# Designing a minibinder against a Gallibacterium metalloprotein

The site on this metalloprotein from Gallibacterium mixes two kinds of chemistry. A helix displays methionine close to lysine and glutamate, and the loops around it add proline, leucine, phenylalanine and isoleucine. A binder has to cover nonpolar surface while leaving the nearby charges with either water or a polar partner.

Target sequence: MTEAKLLQQFPELSAQLVEAEKLFAQILTLTQLDRLKLCIDHIALRVNEFDTAKLWQQALAADAELLSNNKINGRPIYLYQLPQPLFILNQAVNIIELPFPNEKRYPQQGWEHIELVLPFLKNESVEQWFHRAENKLKIDSHRIILKKSCHKADGEGLPNPALAIKLTDKNNFTTIKLHPFSIKEIVMSEQI

Starting design, a helical minibinder of 64 residues: GLVDMTEEEFREALKSMNPEQAREFFLVATSVILKNPERGNPKERGREVQAAYLERKAELAALQ

Here is the predicted structure of the unmutated complex.
């Protein structure tokens, strides 16, 4: 059985993935987002220390295909495609996002979020997309926090809003994000 | 083959695809265009293919 080099070298990430999966499932159930059966596009890491990020990046580079190495504020965000997928919530997921640390420090390191794709409808604005996305969720404000963001592309790229969904429990940084495009569509759009 | 495919041929092929097939076709076609710049302006050709794909993607999303 061939395990990804990242998990071979950092077995604490394997253990943490089990716990993260439970939290992803909890968010999906509480919000009824699980009823939409959306595909998981990729999973993202969070790391506070540059040296640790470099070690994780080197482990990924040993057996995964580099899809993108874009820089945000001078710090790389790596995207890698694994030769063999991880299984998360019974879905095969083969893309890992690794953003290198910035000035902000997070309370925990490890698997931070998964991204699900909810496509735009024809002629739908970003604001209309947010409204439709929120209407698909059951929100108990005592247990769920939503955060909207939209990366504004510098070179006339695709509009890429994000609806982030997390628990109100401050000890829990695990997040599910909705986006209208798969990450490969975004990466490709930036190349043309 | 894909290297010589016109925008019209790309649009026609998309009509028979489900969302997953269409996305993969777009990604592969665009990659081929970018890797063969001697066959035409890759940015212009890529934008044409992207526009066609996004139009079809929205049509498929509305059928949900």
């Amino acid at each position: 059985m061939t395990e990804a080099k990242l998990l071979q070298q950092f077995p604490e990430l394997s253990a943490q993935l089990v716990e993260a999966e439970k939290l992803f499932a909890q968010i999906l159930t509480l919000t009824q987002l699980d009823r939409l059966k959306l595909c998981i596009d990729h999973i993202a890491l969070r790391v506070n220390e540059f040296d640790t990020a470099k070690l994780w990046q080197q482990a990924l580079a040993a057996d995964a295909e580099l899809l993108s190495n874009n820089k945000i504020n001078g710090r790389p965000i790596y995207l890698y495609q694994l030769p063999q997928p991880l299984f998360i919530l019974n879905q095969a997921v083969n893309i890992i996002e690794l953003p290198f640390p910035n000035e902000k420090r997070y309370p925990q390191q490890g698997w931070e979020h998964i991204e699900l794709v909810l496509p735009f409808l024809k002629n739908e604005s970003v604001e209309q997309w947010f409204h439709r996305a929120e209407n698909k969720l059951k929100i108990d404000s005592h247990r769920i926090i939503l955060k909207k963001s939209c990366h504004k592309a510098d070179g006339e790229g695709l509009p890429n809003p994000a609806l982030a969904i997390k628990l109100t429990d401050k000890n829990n940084f695990t997040t599910i994000k909705l986006h209208p495009f798969s990450i490969k569509e975004i990466v490709m759009s930036e190349q043309i | 083959g894909l290297v010589d495919m016109t925008e019209e041929e790309f649009r026609e092929a998309l009509k028979s695809m489900n969302p997953e097939q269409a996305r993969e076709f777009f990604l592969v076609a665009t990659s081929v265009i970018l890797k063969n710049p001697e066959r035409g302006n890759p940015k212009e050709r890529g934008r044409e293919v992207q526009a066609a794909y996004l139009e079809r993607k929205a049509e498929l999303a509305a059928l949900q």

All structures and binding effects here are computed predictions, with no experimental measurement behind them. Each round applies its swaps to the best design so far. Swaps always refer to the binder, and target residues are identified as such.

## Round 1: G46A/K57S

Both swaps lie in helix 3. G46 grazes target I192, while K57 rests on target P119, hydrogen-bonds to the backbone of target P180 and forms a salt bridge with target E185.

The modelled interface improves, and both swaps carry forward. A46 packs against target I192, and S57 keeps only a faint contact with target P119. Binder A58 gains target L121, while F26 loses target M188. Alanine may steady the helix and add enough packing to offset the lost polar bonds, but neither swap is tested alone.

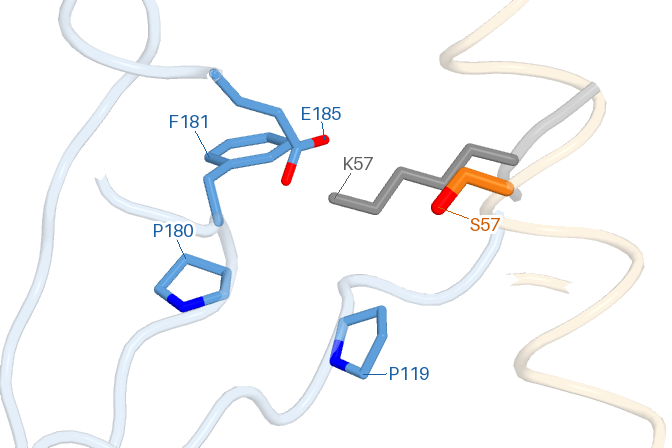
K57S beside target P119, P180, F181 and E185, with the old side chain in gray, the new one in orange and target residues in blue. Dashes in these pictures mark polar contacts in a single prediction; the text counts only contacts that most of the models share.

## Round 2: E24D/R39Y

E24 in helix 2 and R39 in a loop have no lasting contact with the target.

Predicted binding is essentially unchanged, and the swaps are not kept. Neither new side chain engages the target, which probably explains the neutral result, although binder F26 regains target M188.

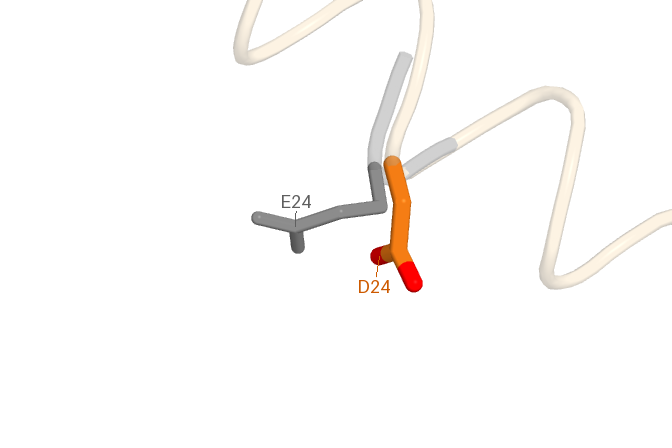
E24D, with no target residue near enough to draw.

## Round 3: S31W/K43T

S31 in helix 2 brushes target M188, and K43 in helix 3 lightly contacts target Q191 and I192.

The modelled interface deteriorates sharply, so the pair is dropped. The binder has no reliable placement from which to read new contacts. Tryptophan may be too bulky here, or threonine may be a poor helical substitute for lysine.

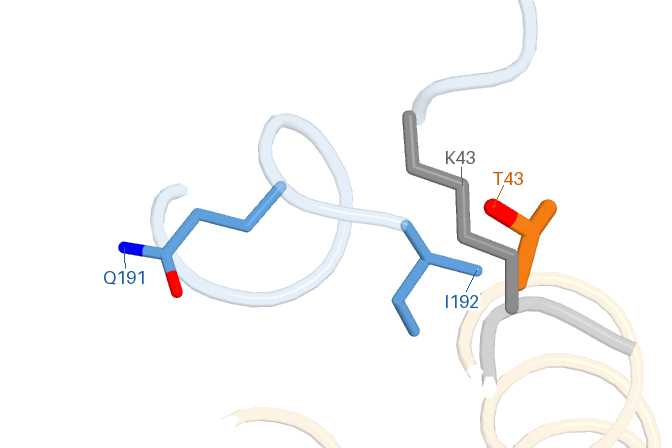
K43T near target Q191 and I192, with the variant overlaid on the earlier pose.

## Round 4: R23Y/K43F/Q50V

R23 in helix 2 lies against target E185. In helix 3, K43 skims target Q191 and I192, and Q50 packs against that same isoleucine.

This variant is predicted to bind far more weakly and is set aside. Its position on the target is uncertain. Long, flexible polar side chains may suit this surface better than rigid or branched ones, though the loss cannot be assigned to one swap.

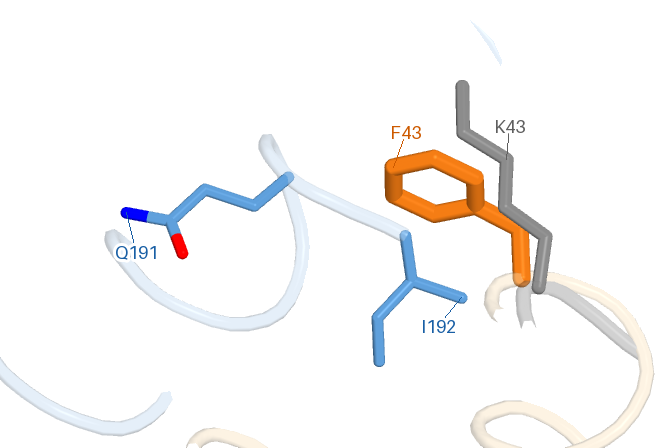
K43F superimposed on the earlier pose, beside target Q191 and I192.

## Round 5: L27Y/L34Y

Two leucines in helix 2 become tyrosines. L27 sits against target K184, E185 and M188, while L34 just reaches target M188 and Q191.

The pair is predicted to diminish binding greatly, and both leucines stay. No dependable arrangement of the complex emerges. One possibility is that the larger, hydroxyl-bearing rings fit poorly where aliphatic side chains meet the target.

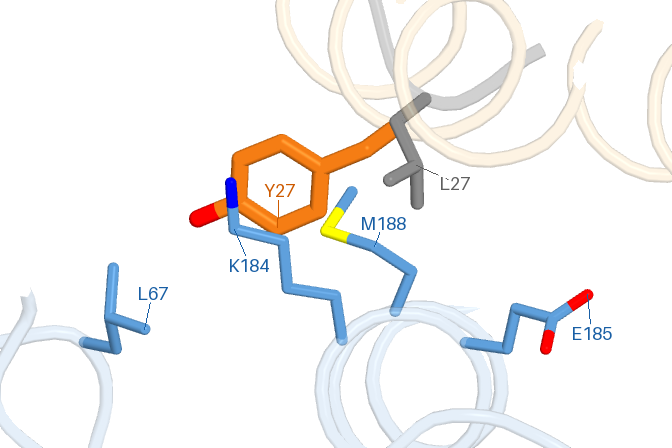
L27Y with target L67, K184, E185 and M188.

## Round 6: K43A/A46P/Y53F

Along helix 3, K43 grazes target Q191 and I192, A46 rests on target I192, and Y53 both packs against and hydrogen-bonds to target E185.

Predicted binding is much weaker, and the swaps are discarded. The binder cannot be placed with confidence. Proline tends to disrupt helices and phenylalanine lacks the hydroxyl for that hydrogen bond, so either could contribute, as could losing the lysine.

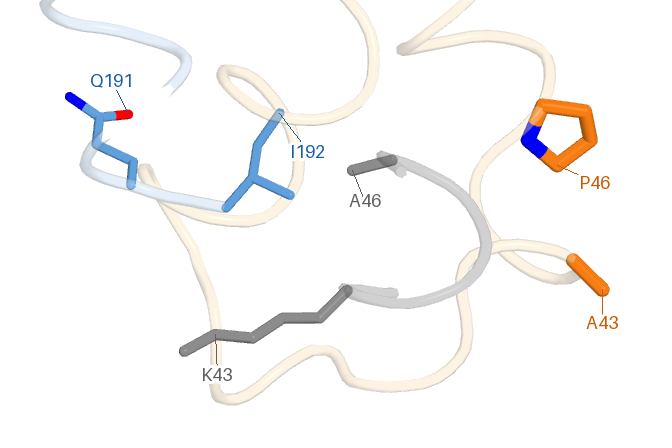
K43A and A46P laid onto the earlier pose, with target Q191 and I192.

## Round 7: T30A/N41D/E44R

T30 in helix 2 contacts target M188 and I192. N41 in the loop and E44 in helix 3 make no persistent target contact.

Together the swaps are predicted to boost binding, and they join G46A/K57S in the best design so far. A30 retains only target M188, and D41 and R44 remain off the interface. Binder F26 regains target M188, and K43 settles against target I192. A smaller residue at 30 may let its neighbours seat better, while aspartate may stabilize the start of helix 3. These effects cannot be separated.

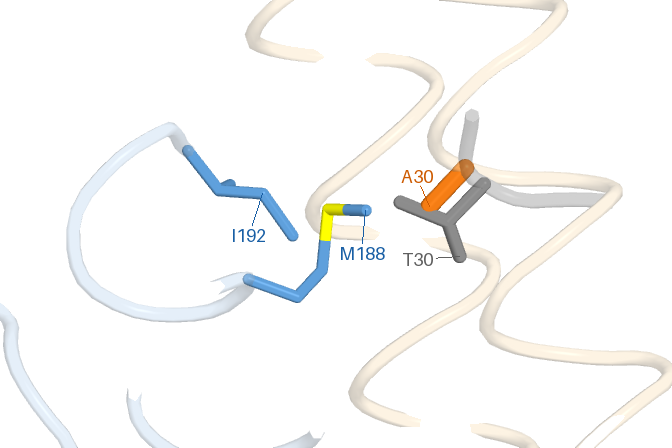
T30A beside target M188 and I192.

## Round 8: R23M/A30V/P42A

In helix 2, R23 leans on target E185 and A30 on target M188. P42, early in helix 3, has no regular target partner.

The modelled interface deteriorates, so the round 7 design stands. M23 contacts target S182 and E185, V30 reaches target M188 and I192, and A42 stays clear. The added contacts do not explain the decline. Losing a positive charge near the glutamate, or restoring a branched side chain at 30, might.

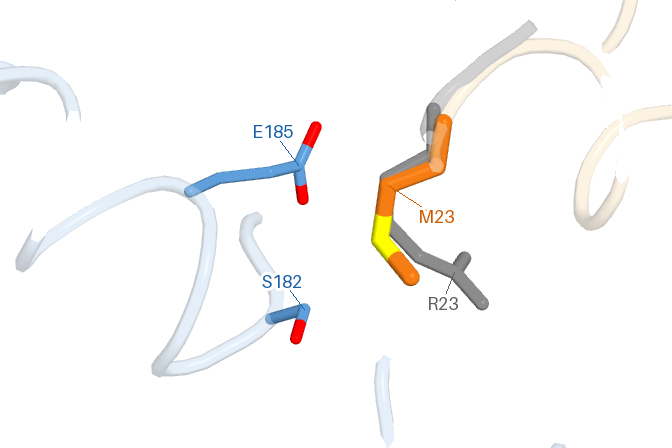
R23M next to target S182 and E185.

## Round 9: L27H/Y53F

L27 spans target K184 and M188 from helix 2, and Y53 hydrogen-bonds to target E185 from helix 3.

The variant is predicted to bind much more weakly and is not kept. H27 retains target K184 but loses M188, and F53 lies against target E185 without the hydrogen bond. Elsewhere, binder E20 meets target C39, E24 forms a salt bridge with target K184, and F26 reaches target E185. These gains apparently cannot replace the lost methionine packing, the hydrogen bond, or both.

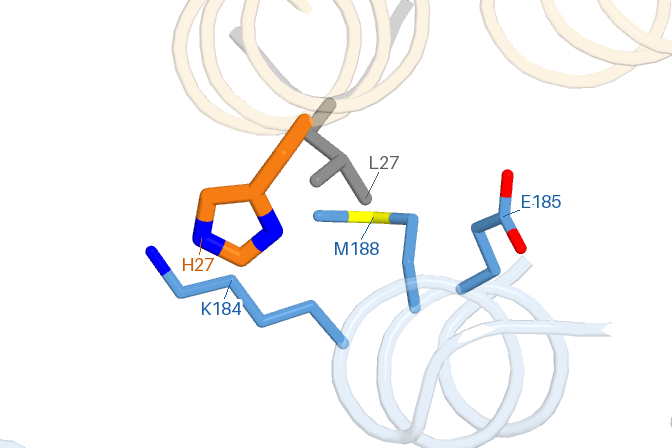
L27H among target K184, E185 and M188.

## Round 10: L34N/K43F

In the best design so far, L34 of helix 2 packs against target Q191, and K43 of helix 3 against target I192.

A large drop in predicted binding rules out the pair. The binding geometry is unresolved. Asparagine offers less nonpolar surface and favors helices less than leucine, while phenylalanine removes a charge, and either change could matter.

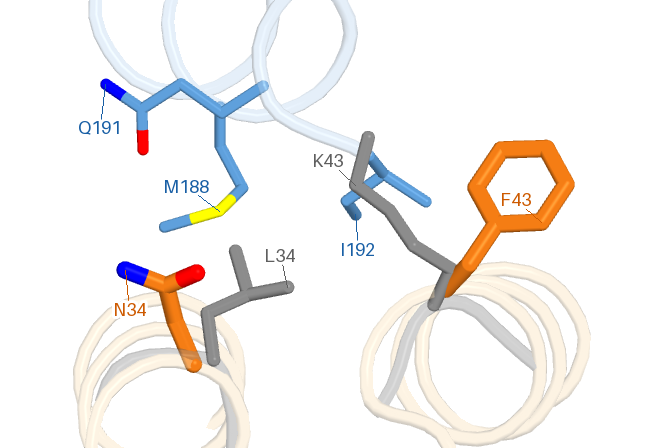
K43F and L34N overlaid on the earlier pose, near target M188, Q191 and I192.

## Round 11: F26L/A62G

F26 in helix 2 rests on target M188, and A62, late in helix 3, brushes target L121.

The modelled interface deteriorates severely, and neither swap is retained. L26 and G62 make no stable target contact, and the binder shifts, with L34 losing target Q191 and K43 losing target I192. The aromatic ring may help set the binder's orientation, although glycine could also loosen the helix end.

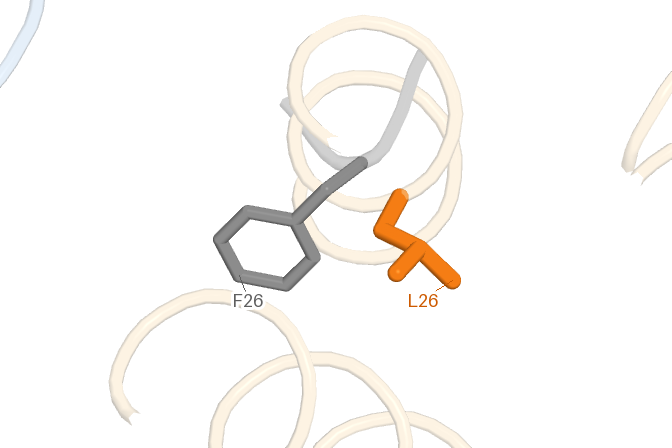
F26L with the old binder laid onto the new pose and no target residue close enough to draw.

## Round 12: L27D/K43I

L27 in helix 2 covers target K184 and M188, while K43 in helix 3 lies along target I192.

These swaps are predicted to diminish binding steeply and are dropped. No trustworthy placement results. Despite the nearby target lysine, aspartate may be a poor match for the nonpolar surface that leucine covers, and the change at 43 may add to the cost.

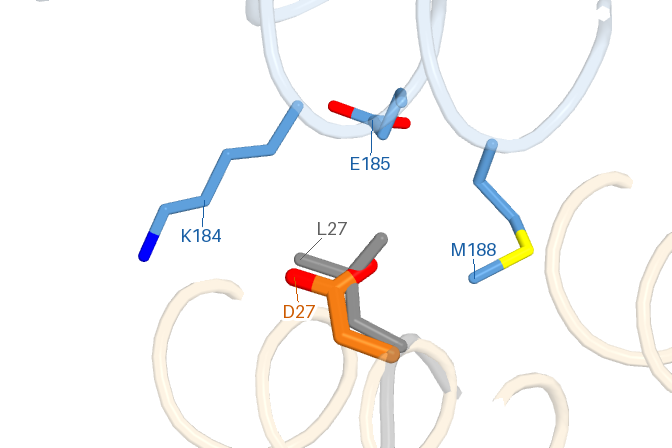
L27D superimposed on the earlier pose, with target K184, E185 and M188.

## Round 13: F26Y/K43A/L54Y

F26 in helix 2 contacts target M188. In helix 3, K43 meets target I192 and L54 meets target F181.

Much weaker binding is predicted, so the best design so far is unchanged. The model leaves the binder's position in doubt. The tyrosines bring hydroxyls to nonpolar contacts and alanine shortens the reach of position 43, all plausible penalties.

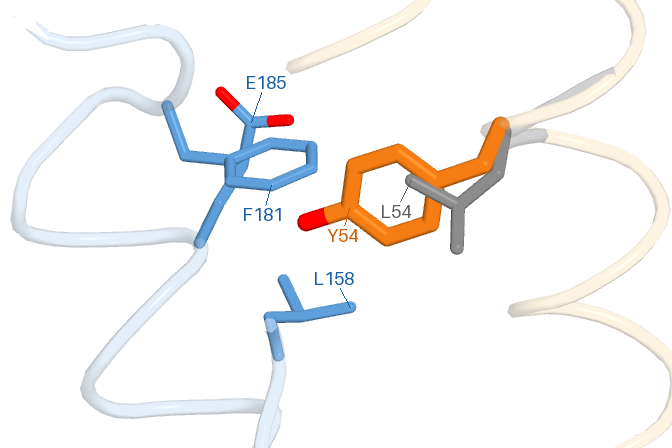
L54Y laid onto the earlier pose, near target L158, F181 and E185.

## Round 14: L27F/A30I/S57K

In helix 2, L27 touches target K184 and M188, and A30 touches the same methionine. S57 in helix 3, which reverts to lysine, grazes target P119.

The modelled interface deteriorates greatly, and the swaps are rejected. F27 contacts target K184 and E185 but loses M188, I30 spans target M188 and I192, and L34 loses target Q191. K57 packs against target P119 and E185 and recovers its backbone hydrogen bond and salt bridge. Extra bulk on helix 2 may spoil the fit, and the restored polar bonds do not rescue this combination.

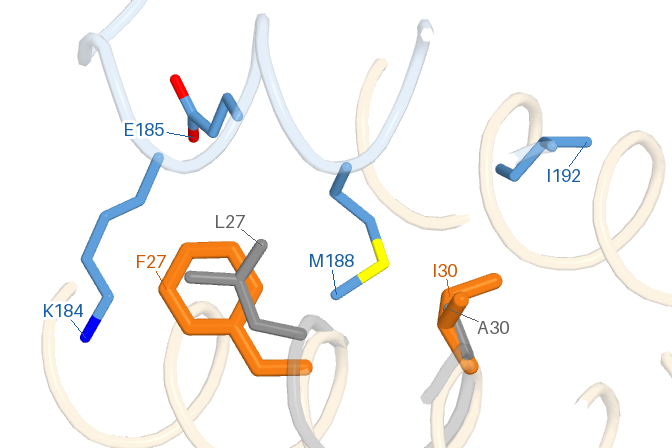
L27F and A30I with target K184, E185, M188 and I192.

## Round 15: L34D/R47M/A58M

L34 in helix 2 rests on target Q191. In helix 3, R47 packs against target I192 and hydrogen-bonds to its backbone, while A58 sits against target L121 and K122.

Predicted binding falls sharply, and none of the swaps carries forward. The bound arrangement is uncertain. Methionine cannot reproduce arginine's hydrogen bond and may crowd position 58, while aspartate probably gives up leucine's packing.

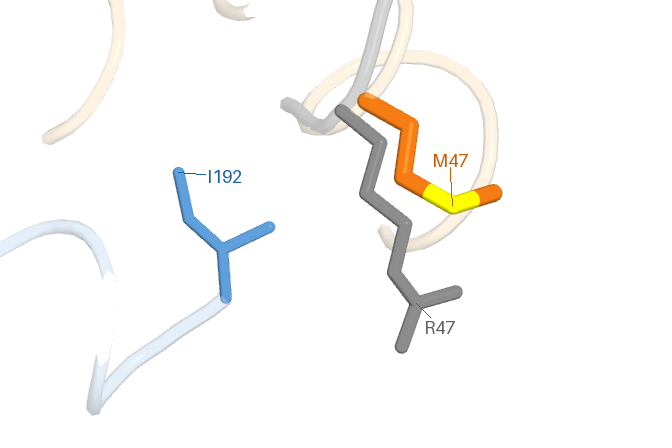
R47M overlaid on the earlier pose, beside target I192.

## Round 16: R23H/K43Y

R23 in helix 2 lies against target E185, and K43 in helix 3 against target I192.

The pair is predicted to bind far more weakly and is set aside. Without a reliable placement, contacts offer no explanation. Both swaps trade a flexible, positive side chain for a ring, which may cost charge complementarity or fit.

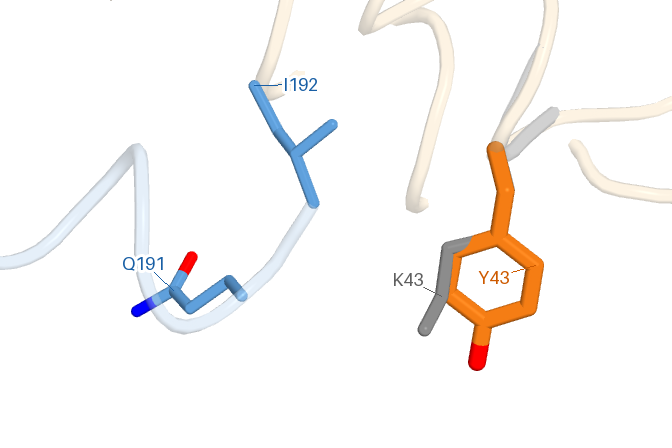
K43Y laid onto the earlier pose, with target Q191 and I192.

## Round 17: E20Y/R23Y/L34E

All three positions are in helix 2. E20 has no consistent target contact, R23 meets target E185, and L34 meets target Q191.

The modelled interface deteriorates heavily, and the variant is discarded. The binder finds no well-defined position. Losing arginine near the target glutamate, or placing a charge where leucine packs, could be responsible.

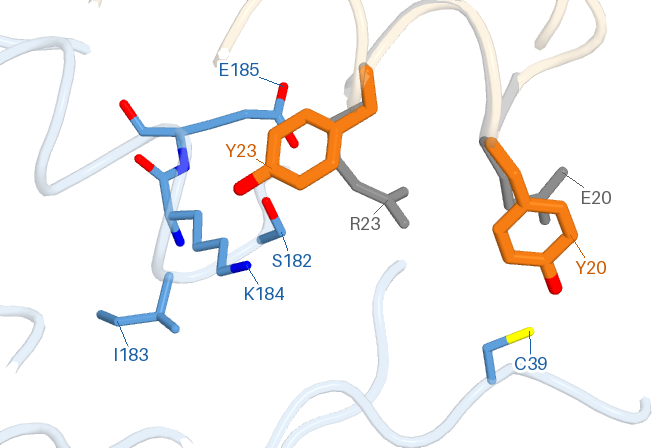
R23Y and E20Y superimposed on the earlier pose, with target C39, S182, I183, K184 and E185.

## The resulting design: T30A/N41D/E44R/G46A/K57S

The best design overall comes from round 7 and includes the round 1 swaps. It is predicted to bind far more tightly than the starting design, and its interface is modelled with confidence.

Final sequence: GLVDMTEEEFREALKSMNPEQAREFFLVAASVILKNPERGDPKRRAREVQAAYLERSAELAALQ

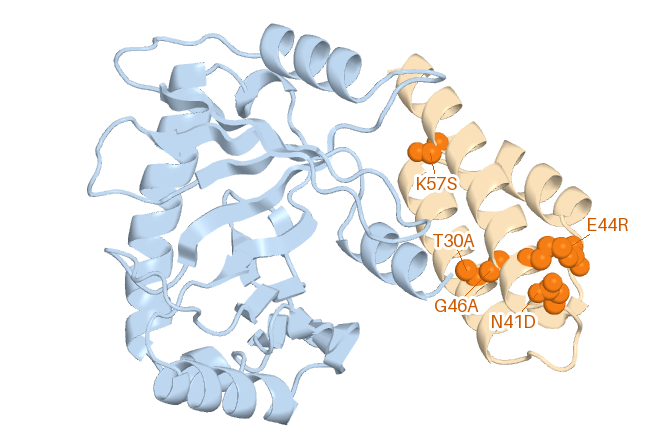
The whole final complex, with the target in pale blue, the binder in pale orange and side chains that differ from the start as orange spheres.

## What this target wants from a binder

The predictions favor close nonpolar packing around target M188, supplied by phenylalanine at binder position 26, leucine at 27 and a small alanine at 30. Target I192 is surrounded by binder A46 and the long polar side chains of K43, R47 and Q50, with R47 also bonding to its backbone. Next to it, binder L34 covers target Q191.

At target E185, the favored design offers the hydroxyl of Y53 and the positive side chain of R23. Further along helix 3, L54 meets target F181, and the small A58 and A61 lie against the target loop bearing P119, L121 and K122. A salt bridge from position 57 appears dispensable.

The predictions disfavor combinations that put rings or a charge at 27, enlarge 30, replace F26 or R23, or remove the hydroxyl at 53. Every variant that replaces L34 or K43 loses its reliable placement. Because all swaps come in groups, these are patterns rather than isolated effects, but they suggest that preserving a snug fit serves this site better than adding bulk or extra contacts.